Minibinder variants against a peptidoglycan binding-like protein

Our target was a peptidoglycan binding-like domain-containing protein from Roseobacteraceae. Its binding site combined an exposed strand edge with neighbouring loops and an arginine-bearing helix.

Target sequence: MTRPPSATRAICAMALLGLTACAGSYATDVPDDTLPVPDFASAQIDPPPGVRPDGCWVRDVAPAELETVTRQIEVAPAQFDEAGRQISPARFRTETAQVILRERQELIFETPCPDALTPDLISTLQRALEARGLYRGQITGQMDVPTRLAVRRYQNARGLPSGLLSIQSARALGLLTTPRDQL

Starting minibinder, 69 residues: QTKLEKLKEALEKAAEERGIIIDVEIESEKKLVVYIIDKSGEFIKITVREEDVSDENREEFVKNIIELN

The two are predicted to dock like this:
Amino acid sequence: MTRPPSATRAICAMALLGLTACAGSYATDVPDDTLPVPDFASAQIDPPPGVRPDGCWVRDVAPAELETVTRQIEVAPAQFDEAGRQISPARFRTETAQVILRERQELIFETPCPDALTPDLISTLQRALEARGLYRGQITGQMDVPTRLAVRRYQNARGLPSGLLSIQSARALGLLTTPRDQL
Amino acid sequence: QTKLEKLKEALEKAAEERGIIIDVEIESEKKLVVYIIDKSGEFIKITVREEDVSDENREEFVKNIIELN
Repeated sequence: MTRPPSATRAICAMALLGLTACAGSYATDVPDDTLPVPDFASAQIDPPPGVRPDGCWVRDVAPAELETVTRQIEVAPAQFDEAGRQISPARFRTETAQVILRERQELIFETPCPDALTPDLISTLQRALEARGLYRGQITGQMDVPTRLAVRRYQNARGLPSGLLSIQSARALGLLTTPRDQL
Repeated sequence: QTKLEKLKEALEKAAEERGIIIDVEIESEKKLVVYIIDKSGEFIKITVREEDVSDENREEFVKNIIELN
């Protein structure tokens, strides 16, 4: 009972490789959007006080930032004789550790409204990010996981570590026009 | 091939083998950044400095990043 057909090469396409127990490289059934990045509709909030009431706004959470470092841990102290002369040196081992650089933070910002996030706009976004070396996926016209990761890279360099496209980024990338009264 | 390039390849291979989505970027000659989903399903940014990595400890770094977050 092999998933590949043993009798003919055409049967190999009928046999799923998923039965091989050593194929732990099979992806889980978890879809690509398992990353904790809500879509624009579910992230939407009312405009904050003091801004234009016709804009779209979102709430997101910036990821925790960690650093993985090596440390030396003393496992035995230096030993000394009665005269204070060192008999043996301190002994150390090296280990990896994680250090928290920044806790998760709430992010509130203006976005293009969902009806502006057309497949054409998203395709243009993907091309703009690809031209900057931030995106290597296909031009899908969808705000998929690779695209959201590329948006996060772009915006993180500008102080907004979110995969939700901001209105400021959309304008800076040439996806939307900048109103003259905001120049 | 630099130490950070070897680490990036090892991370990408380990993530692919486990079906984990990561984004690994060499930000400079001295720094590598990883975005990965932790065990709680939340997105985490992990920074690695070039000075902390060697051929001897690369597998420990990969394990720490992939399996503990």

All structures here were computed, and every verdict on binding came from a prediction about the interface, with nothing measured.

At the start, Lys45 and Thr47 in the binder's third strand made backbone hydrogen bonds with target Ala64, Leu66 and Thr68. The binder's first two strands faced target Arg152 and Arg153, and its second helix lay near target Thr96. Each variant was made from, and compared with, the best design so far, which we call the incumbent.

1. We begin with E17K/E60K. Glu17, in the binder's first helix, had no lasting target contact, while Glu60, in the second, hydrogen-bonded to target Thr96. The variant ran about level with the incumbent in silico. Lys60 still rested against Thr96 but lacked the hydrogen bonds, which suggests they contributed little.

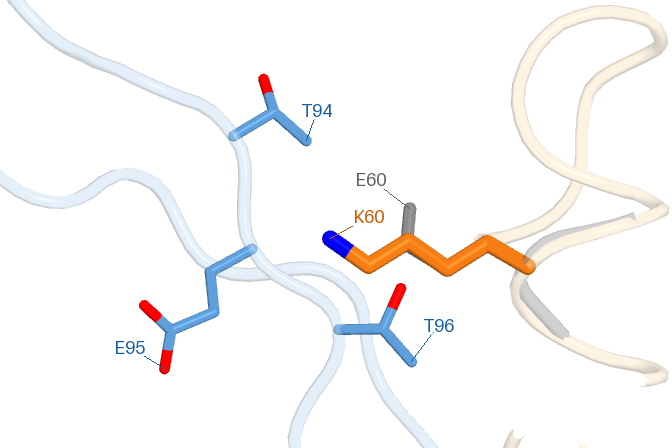
E60K near target Thr94, Glu95 and Thr96, with the old binder overlaid on the new pose, the old side chain gray, the new one orange and target residues blue. Only one of the repeated predictions is pictured each time, with dashes for its possible hydrogen bonds; only those that persist from model to model count as bonds in the text.

2. E17I/F43A changed the same first-helix position and trimmed Phe43, a third-strand residue lying against target Leu35, Pro36, Leu149 and Arg152. Predicted binding hardly moved. Ala43 touched target Pro63 and kept the backbone hydrogen bond to Arg104, so the phenyl ring apparently added less than its contacts implied.

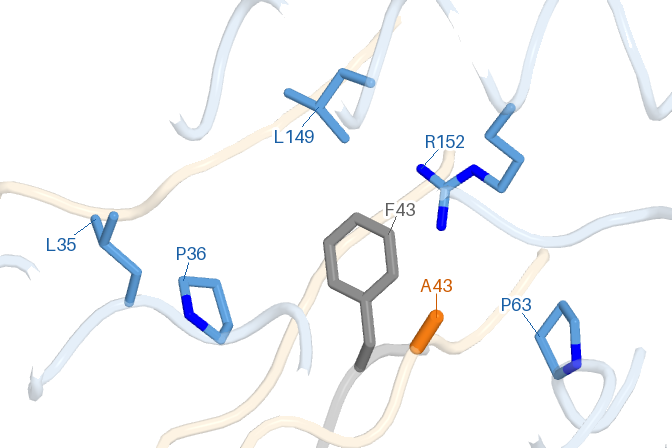
F43A among target Leu35, Pro36, Pro63, Leu149 and Arg152.

3. In E17R/I21A, another replacement of Glu17 accompanied the shortening of Ile21, a binder loop residue that grazed target Leu35, Val145 and Leu149. The computed result was much the same. The binder shifted and Ala21 settled against target Val145, while Arg17 found no stable partner, consistent with a position outside the interface.

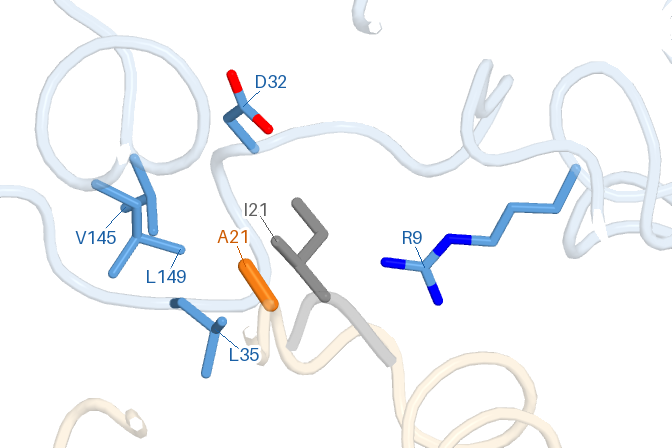
I21A with target Leu35, Val145 and Leu149.

4. I46S put a small polar residue in the third strand, where Ile46 had leaned on target Leu66. This variant roughly matched the incumbent. Ser46 only brushed Leu66, and binder Arg49 lost its salt bridge to target Glu67, so neither interaction seemed essential here.

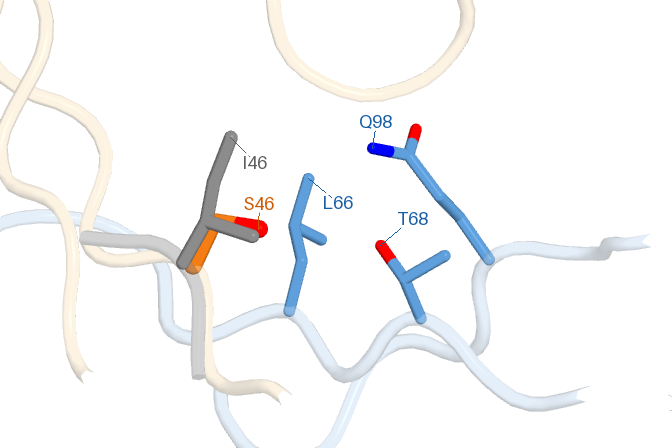
I46S beside target Leu66, Thr68 and Gln98.

5. Y35L/D38H altered the second strand, where Tyr35 lay against target Arg152 and Asp38 had no regular partner. The variant underperformed in silico. It could not be placed reliably on the target, leaving no new contacts to interpret. Losing an aromatic face beside arginine is a plausible cause, but the two mutations were not separated.

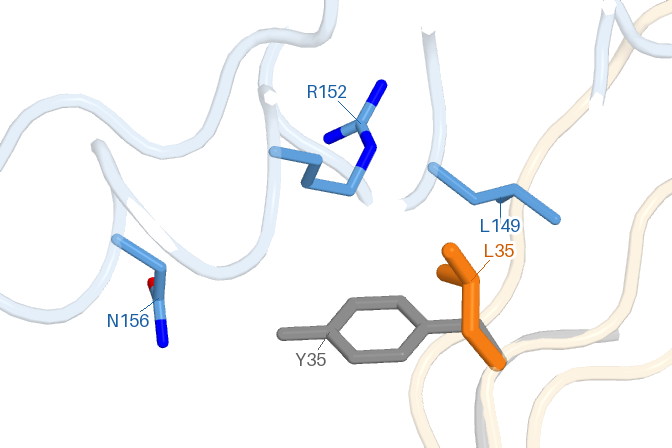
Y35L overlaid on the earlier design's pose, with target Leu149, Arg152 and Asn156.

6. F43W/N64F enlarged the ring that sat among target Leu35, Pro36, Leu149 and Arg152, and replaced second-helix Asn64, which skimmed target Thr96 and Gln98. It outperformed the incumbent in silico by a wide margin, and both mutations were carried forward. Trp43 contacted target Val37, Pro63, Leu149 and Arg152, while Phe64 covered target Thr68, Thr96 and Gln98. Binder Tyr35 also reached Pro63. Fuller packing may have outweighed the loss of salt bridges to target Arg104 and Glu67, though this comparison alone could not divide the credit.

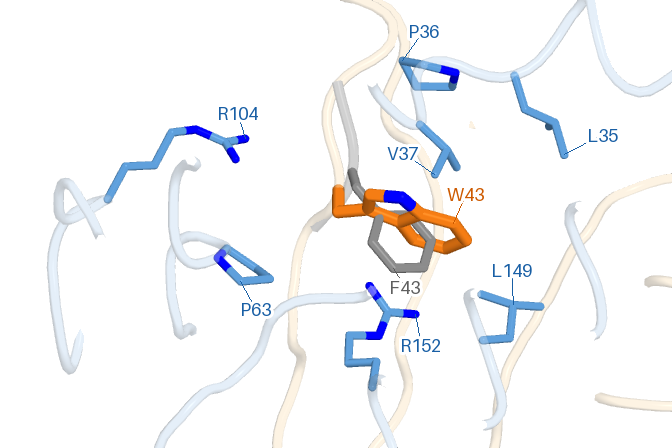
F43W surrounded by target Pro36, Val37, Pro63, Leu149 and Arg152.

7. Next came E16I/D52T. Glu16, in the first helix, had no persistent contact, and loop residue Asp52 touched target Val69 and hydrogen-bonded to Thr70. The prediction was essentially unchanged. Thr52 stayed against Val69 and bonded to target Thr68 instead, perhaps an even exchange along this threonine-rich strand.

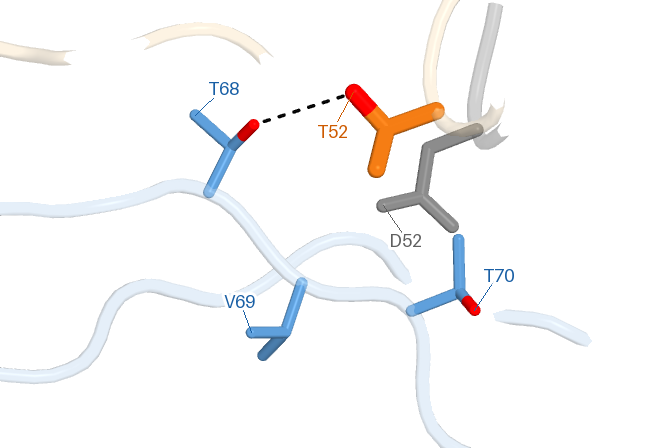
D52T alongside target Thr68, Val69 and Thr70.

8. Y35T/I37K returned to the second strand. Tyr35 had contacted target Pro63 and Arg152 and hydrogen-bonded to Asn156, and Ile37 had rested on target Pro36. In silico, the pair underperformed. Neither new residue held a contact, the binder moved, and its Asp23 lost a salt bridge to target Arg153. A short polar group and a charged one probably suited these proline surfaces poorly.

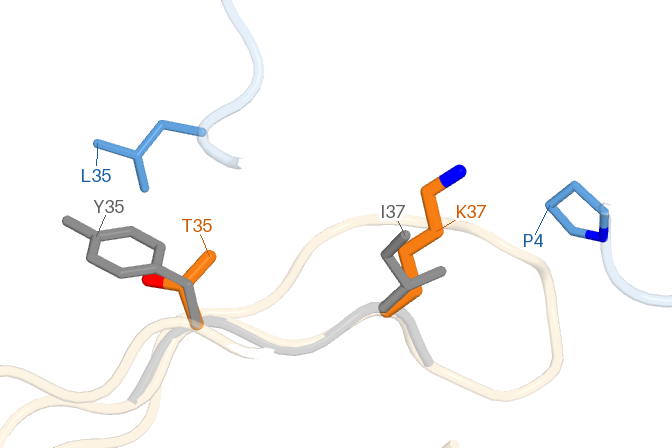
Y35T/I37K with target Pro4 and Leu35, the old binder overlaid on the new pose.

9. T47F changed a third-strand residue that paired with the backbone of target Leu66 and Thr68 and touched Glu67. The outcome was a near tie. Phe47 preserved the pairing and spread over target Glu65, Glu67 and Leu101, suggesting that the backbone mattered more here than added side-chain surface.

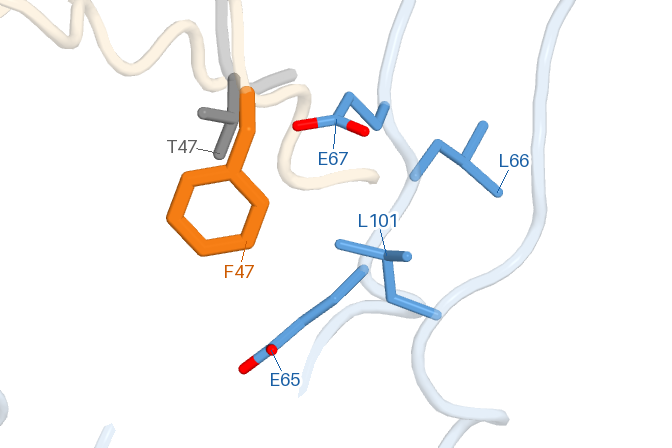
T47F with target Glu65, Leu66, Glu67 and Leu101.

10. K45R/F61I involved Lys45, which paired with the target strand and formed a salt bridge to its Glu65, and second-helix Phe61, which met target Thr68. Modelled binding stayed about where it was. Arg45 reproduced the lysine's interactions, as its similar charge would allow. Ile61 only grazed target Thr68 and Thr96, but polar contacts gained elsewhere may have compensated.

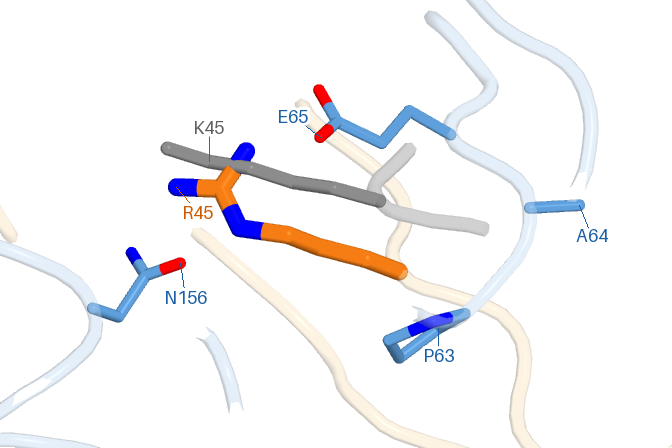
K45R near target Pro63, Ala64, Glu65 and Asn156.

11. E42G/F64Q removed a third-strand side chain lying against target Arg104 and replaced the ring covering target Thr68, Thr96 and Gln98. The variant kept pace with the incumbent. Gly42 made only glancing contacts, and Gln64 formed a backbone hydrogen bond with Gln98. Since Phe64 appeared dispensable, Trp43 became the likelier source of the gain in variant 6.

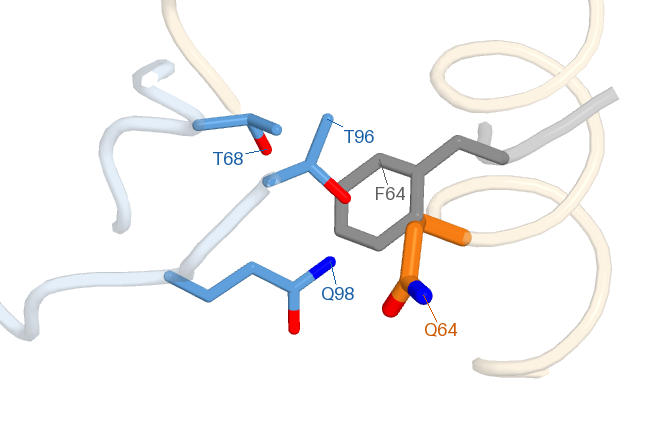
F64Q beside target Thr68, Thr96 and Gln98.

12. Y35W was a single mutation of the tyrosine that touched target Pro63 and Arg152 and hydrogen-bonded to Asn156. It outperformed in silico and became the incumbent. Trp35 lay against all of those residues and extended to target Pro161, while binder Trp43 gained a hydrogen bond to the backbone of target Pro36. The broader indole probably fitted the proline rings and the flat arginine group more fully.

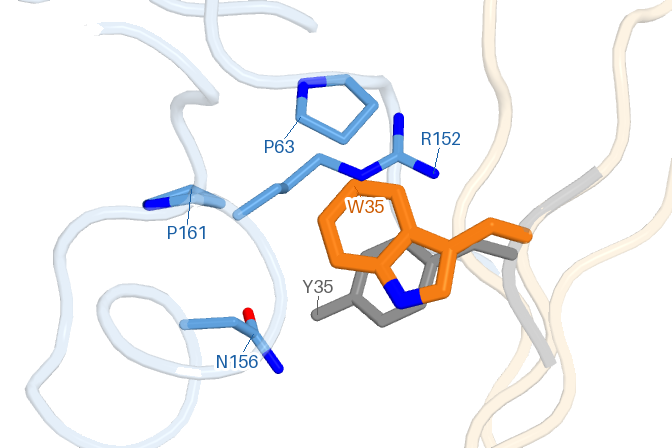
Y35W among target Pro63, Arg152, Asn156 and Pro161.

13. D23T/R49F removed two charges: first-strand Asp23 had formed salt bridges with target Arg152 and Arg153, and third-strand Arg49 with target Glu67. The variant underperformed heavily in silico. In a shifted pose, Thr23 merely brushed target Thr34 and Leu35, Phe49 rested on Glu67, and binder Trp35 lost target Asn156 and Pro161. Because the Arg49 bridge had disappeared before without a penalty, losing Asp23 is the more likely cause, although it was not tested alone.

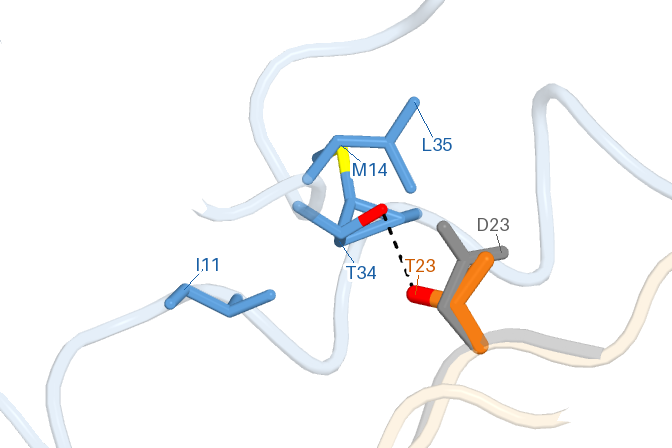
D23T with target Ile11, Met14, Thr34 and Leu35, the old binder overlaid on the new pose.

14. E42S/W43F changed third-strand neighbours. Glu42 had touched target Arg104, and Trp43 had contacted target Pro36, Val37 and Arg152 while bonding to the Pro36 backbone. Here the design underperformed in silico by a large margin. The binder moved, Ser42 scarcely reached Arg104, and Phe43 found nonpolar contacts but no bond to Pro36. Phenylalanine lacks both the size and the NH donor of an indole. With glycine already tolerated at position 42, the loss of tryptophan seems the better explanation.

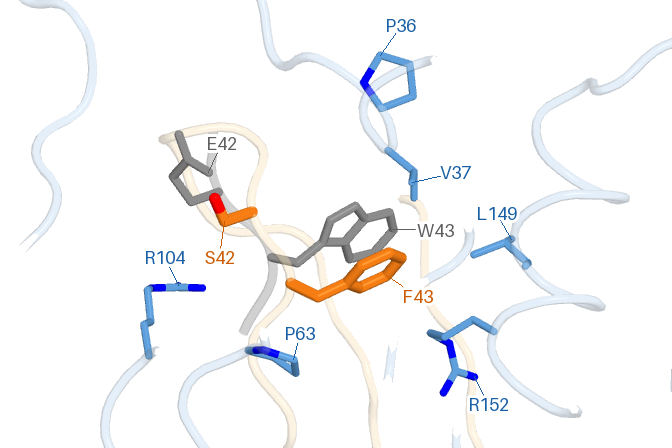
E42S/W43F with target Pro36, Val37, Pro63, Arg104, Leu149 and Arg152.

15. F61I/F64K replaced two rings on the second helix. Phe61 now contacted target Thr68, Val69, Thr70 and Thr96, and Phe64 met target Thr96 and Gln98. The combination outperformed the incumbent in silico, and both mutations were kept. Ile61 retained Thr68, while Lys64 only skimmed Thr96 and Gln98. Elsewhere, binder Glu27 gained a hydrogen bond to target Asn156, and binder Ile46 met target Leu66. Less aromatic bulk may have let the sheet settle, but each ring had been removed earlier without benefit, so the contacts explain this only partly.

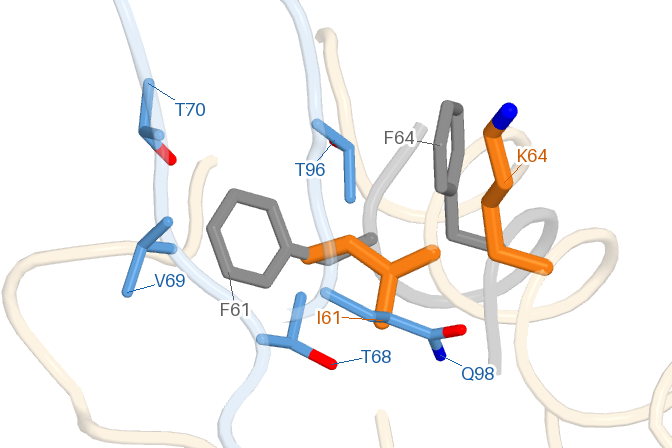
F61I/F64K facing target Thr68, Val69, Thr70, Thr96 and Gln98.

16. I22L/E25N altered loop residue Ile22, which had no stable target contact, and first-strand Glu25, which lightly touched target Leu134 and Arg153. The result was marked underperformance in silico. Neither new residue engaged the target, the pose changed, and binder Asp23 lost its bridges to target Arg152 and Arg153. The mutated residues' own contacts do not explain so large an effect. A change in loop shape or local negative charge may have unsettled Asp23.

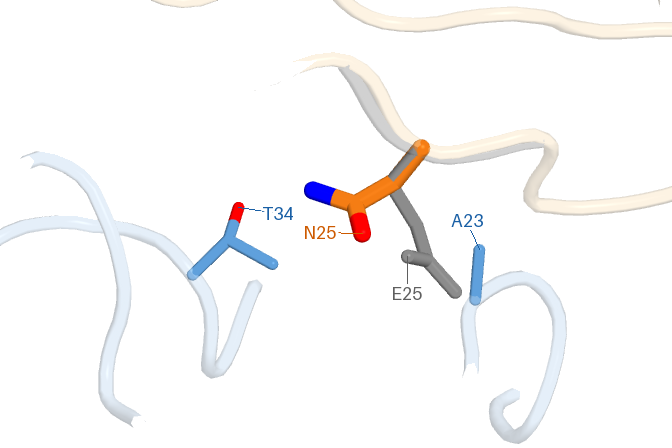
E25N with target Ala23 and Thr34, the old binder overlaid on the new pose.

17. R49K exchanged the third-strand arginine that formed a salt bridge with target Glu67. Little separated this variant from the incumbent in silico. Lys49 kept the bridge and lay against Glu67, so either positive side chain appeared adequate.

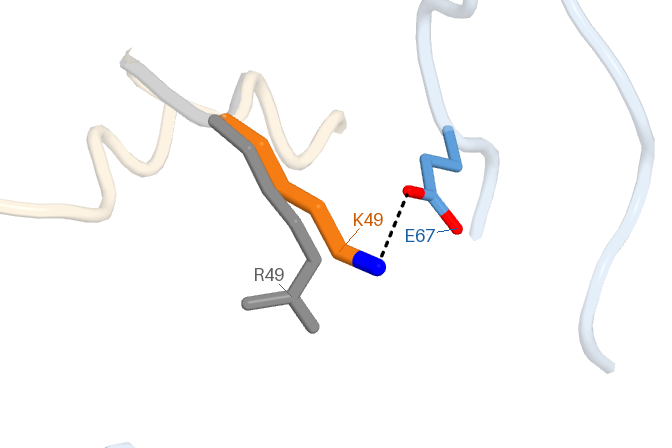
R49K opposite target Glu67.

18. I21V/N57Y shortened the loop residue resting on target Leu35 and enlarged second-helix Asn57, which grazed target Thr70 and Thr96. Predicted binding remained comparable. Val21 contacted target Tyr26, Val30 and Leu35, and Tyr57 packed against and hydrogen-bonded to target Thr94. Binder Glu60 lost its bond to the backbone of target Thr96, which may have offset these peripheral additions.

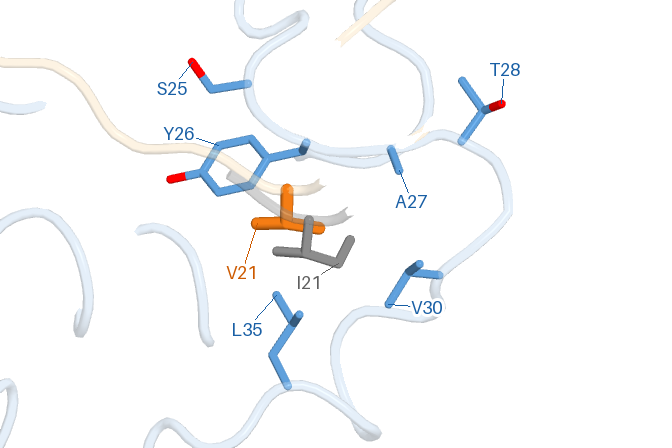
I21V near target Tyr26, Thr28, Val30 and Leu35.

The best design overall was variant 15, which far outperformed the start in silico and differed from it by Y35W/F43W/F61I/N64K.

Final sequence: QTKLEKLKEALEKAAEERGIIIDVEIESEKKLVVWIIDKSGEWIKITVREEDVSDENREEIVKKIIELN

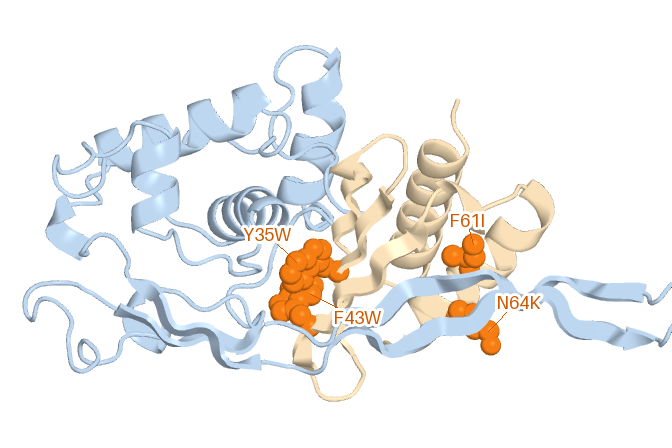
The whole final complex, with the target pale blue, the binder pale orange and side chains that differ from the start as orange spheres.

So what did this target want from a binder? The predictions favored a paired strand supported by large aromatic side chains. Binder positions 45 and 47 supplied backbone hydrogen bonds to target Ala64, Leu66 and Thr68, and accepted the substitutions tried. Tryptophan was preferred at binder position 35, against target Pro63, Arg152, Asn156 and Pro161. It also appeared best at position 43, where it could both pack against target Pro36 and hydrogen-bond to its backbone.

The favored designs also matched the target's charges. Binder Asp23 faced target Arg152 and Arg153, with Ile22 and Glu25 preserved around it, while lysine or arginine served at binder positions 45 and 49, opposite target Glu65 and Glu67. On the binder's second helix, Ile61 with Lys64 was preferred to a pair of phenylalanines.

The predictions argued against smaller, nonaromatic residues at binder position 35, against giving up Trp43, and against disturbing the acidic region around Asp23, although each warning rests on paired mutations. Extra contacts from binder positions 21, 47 and 57 brought no clear improvement in predicted binding.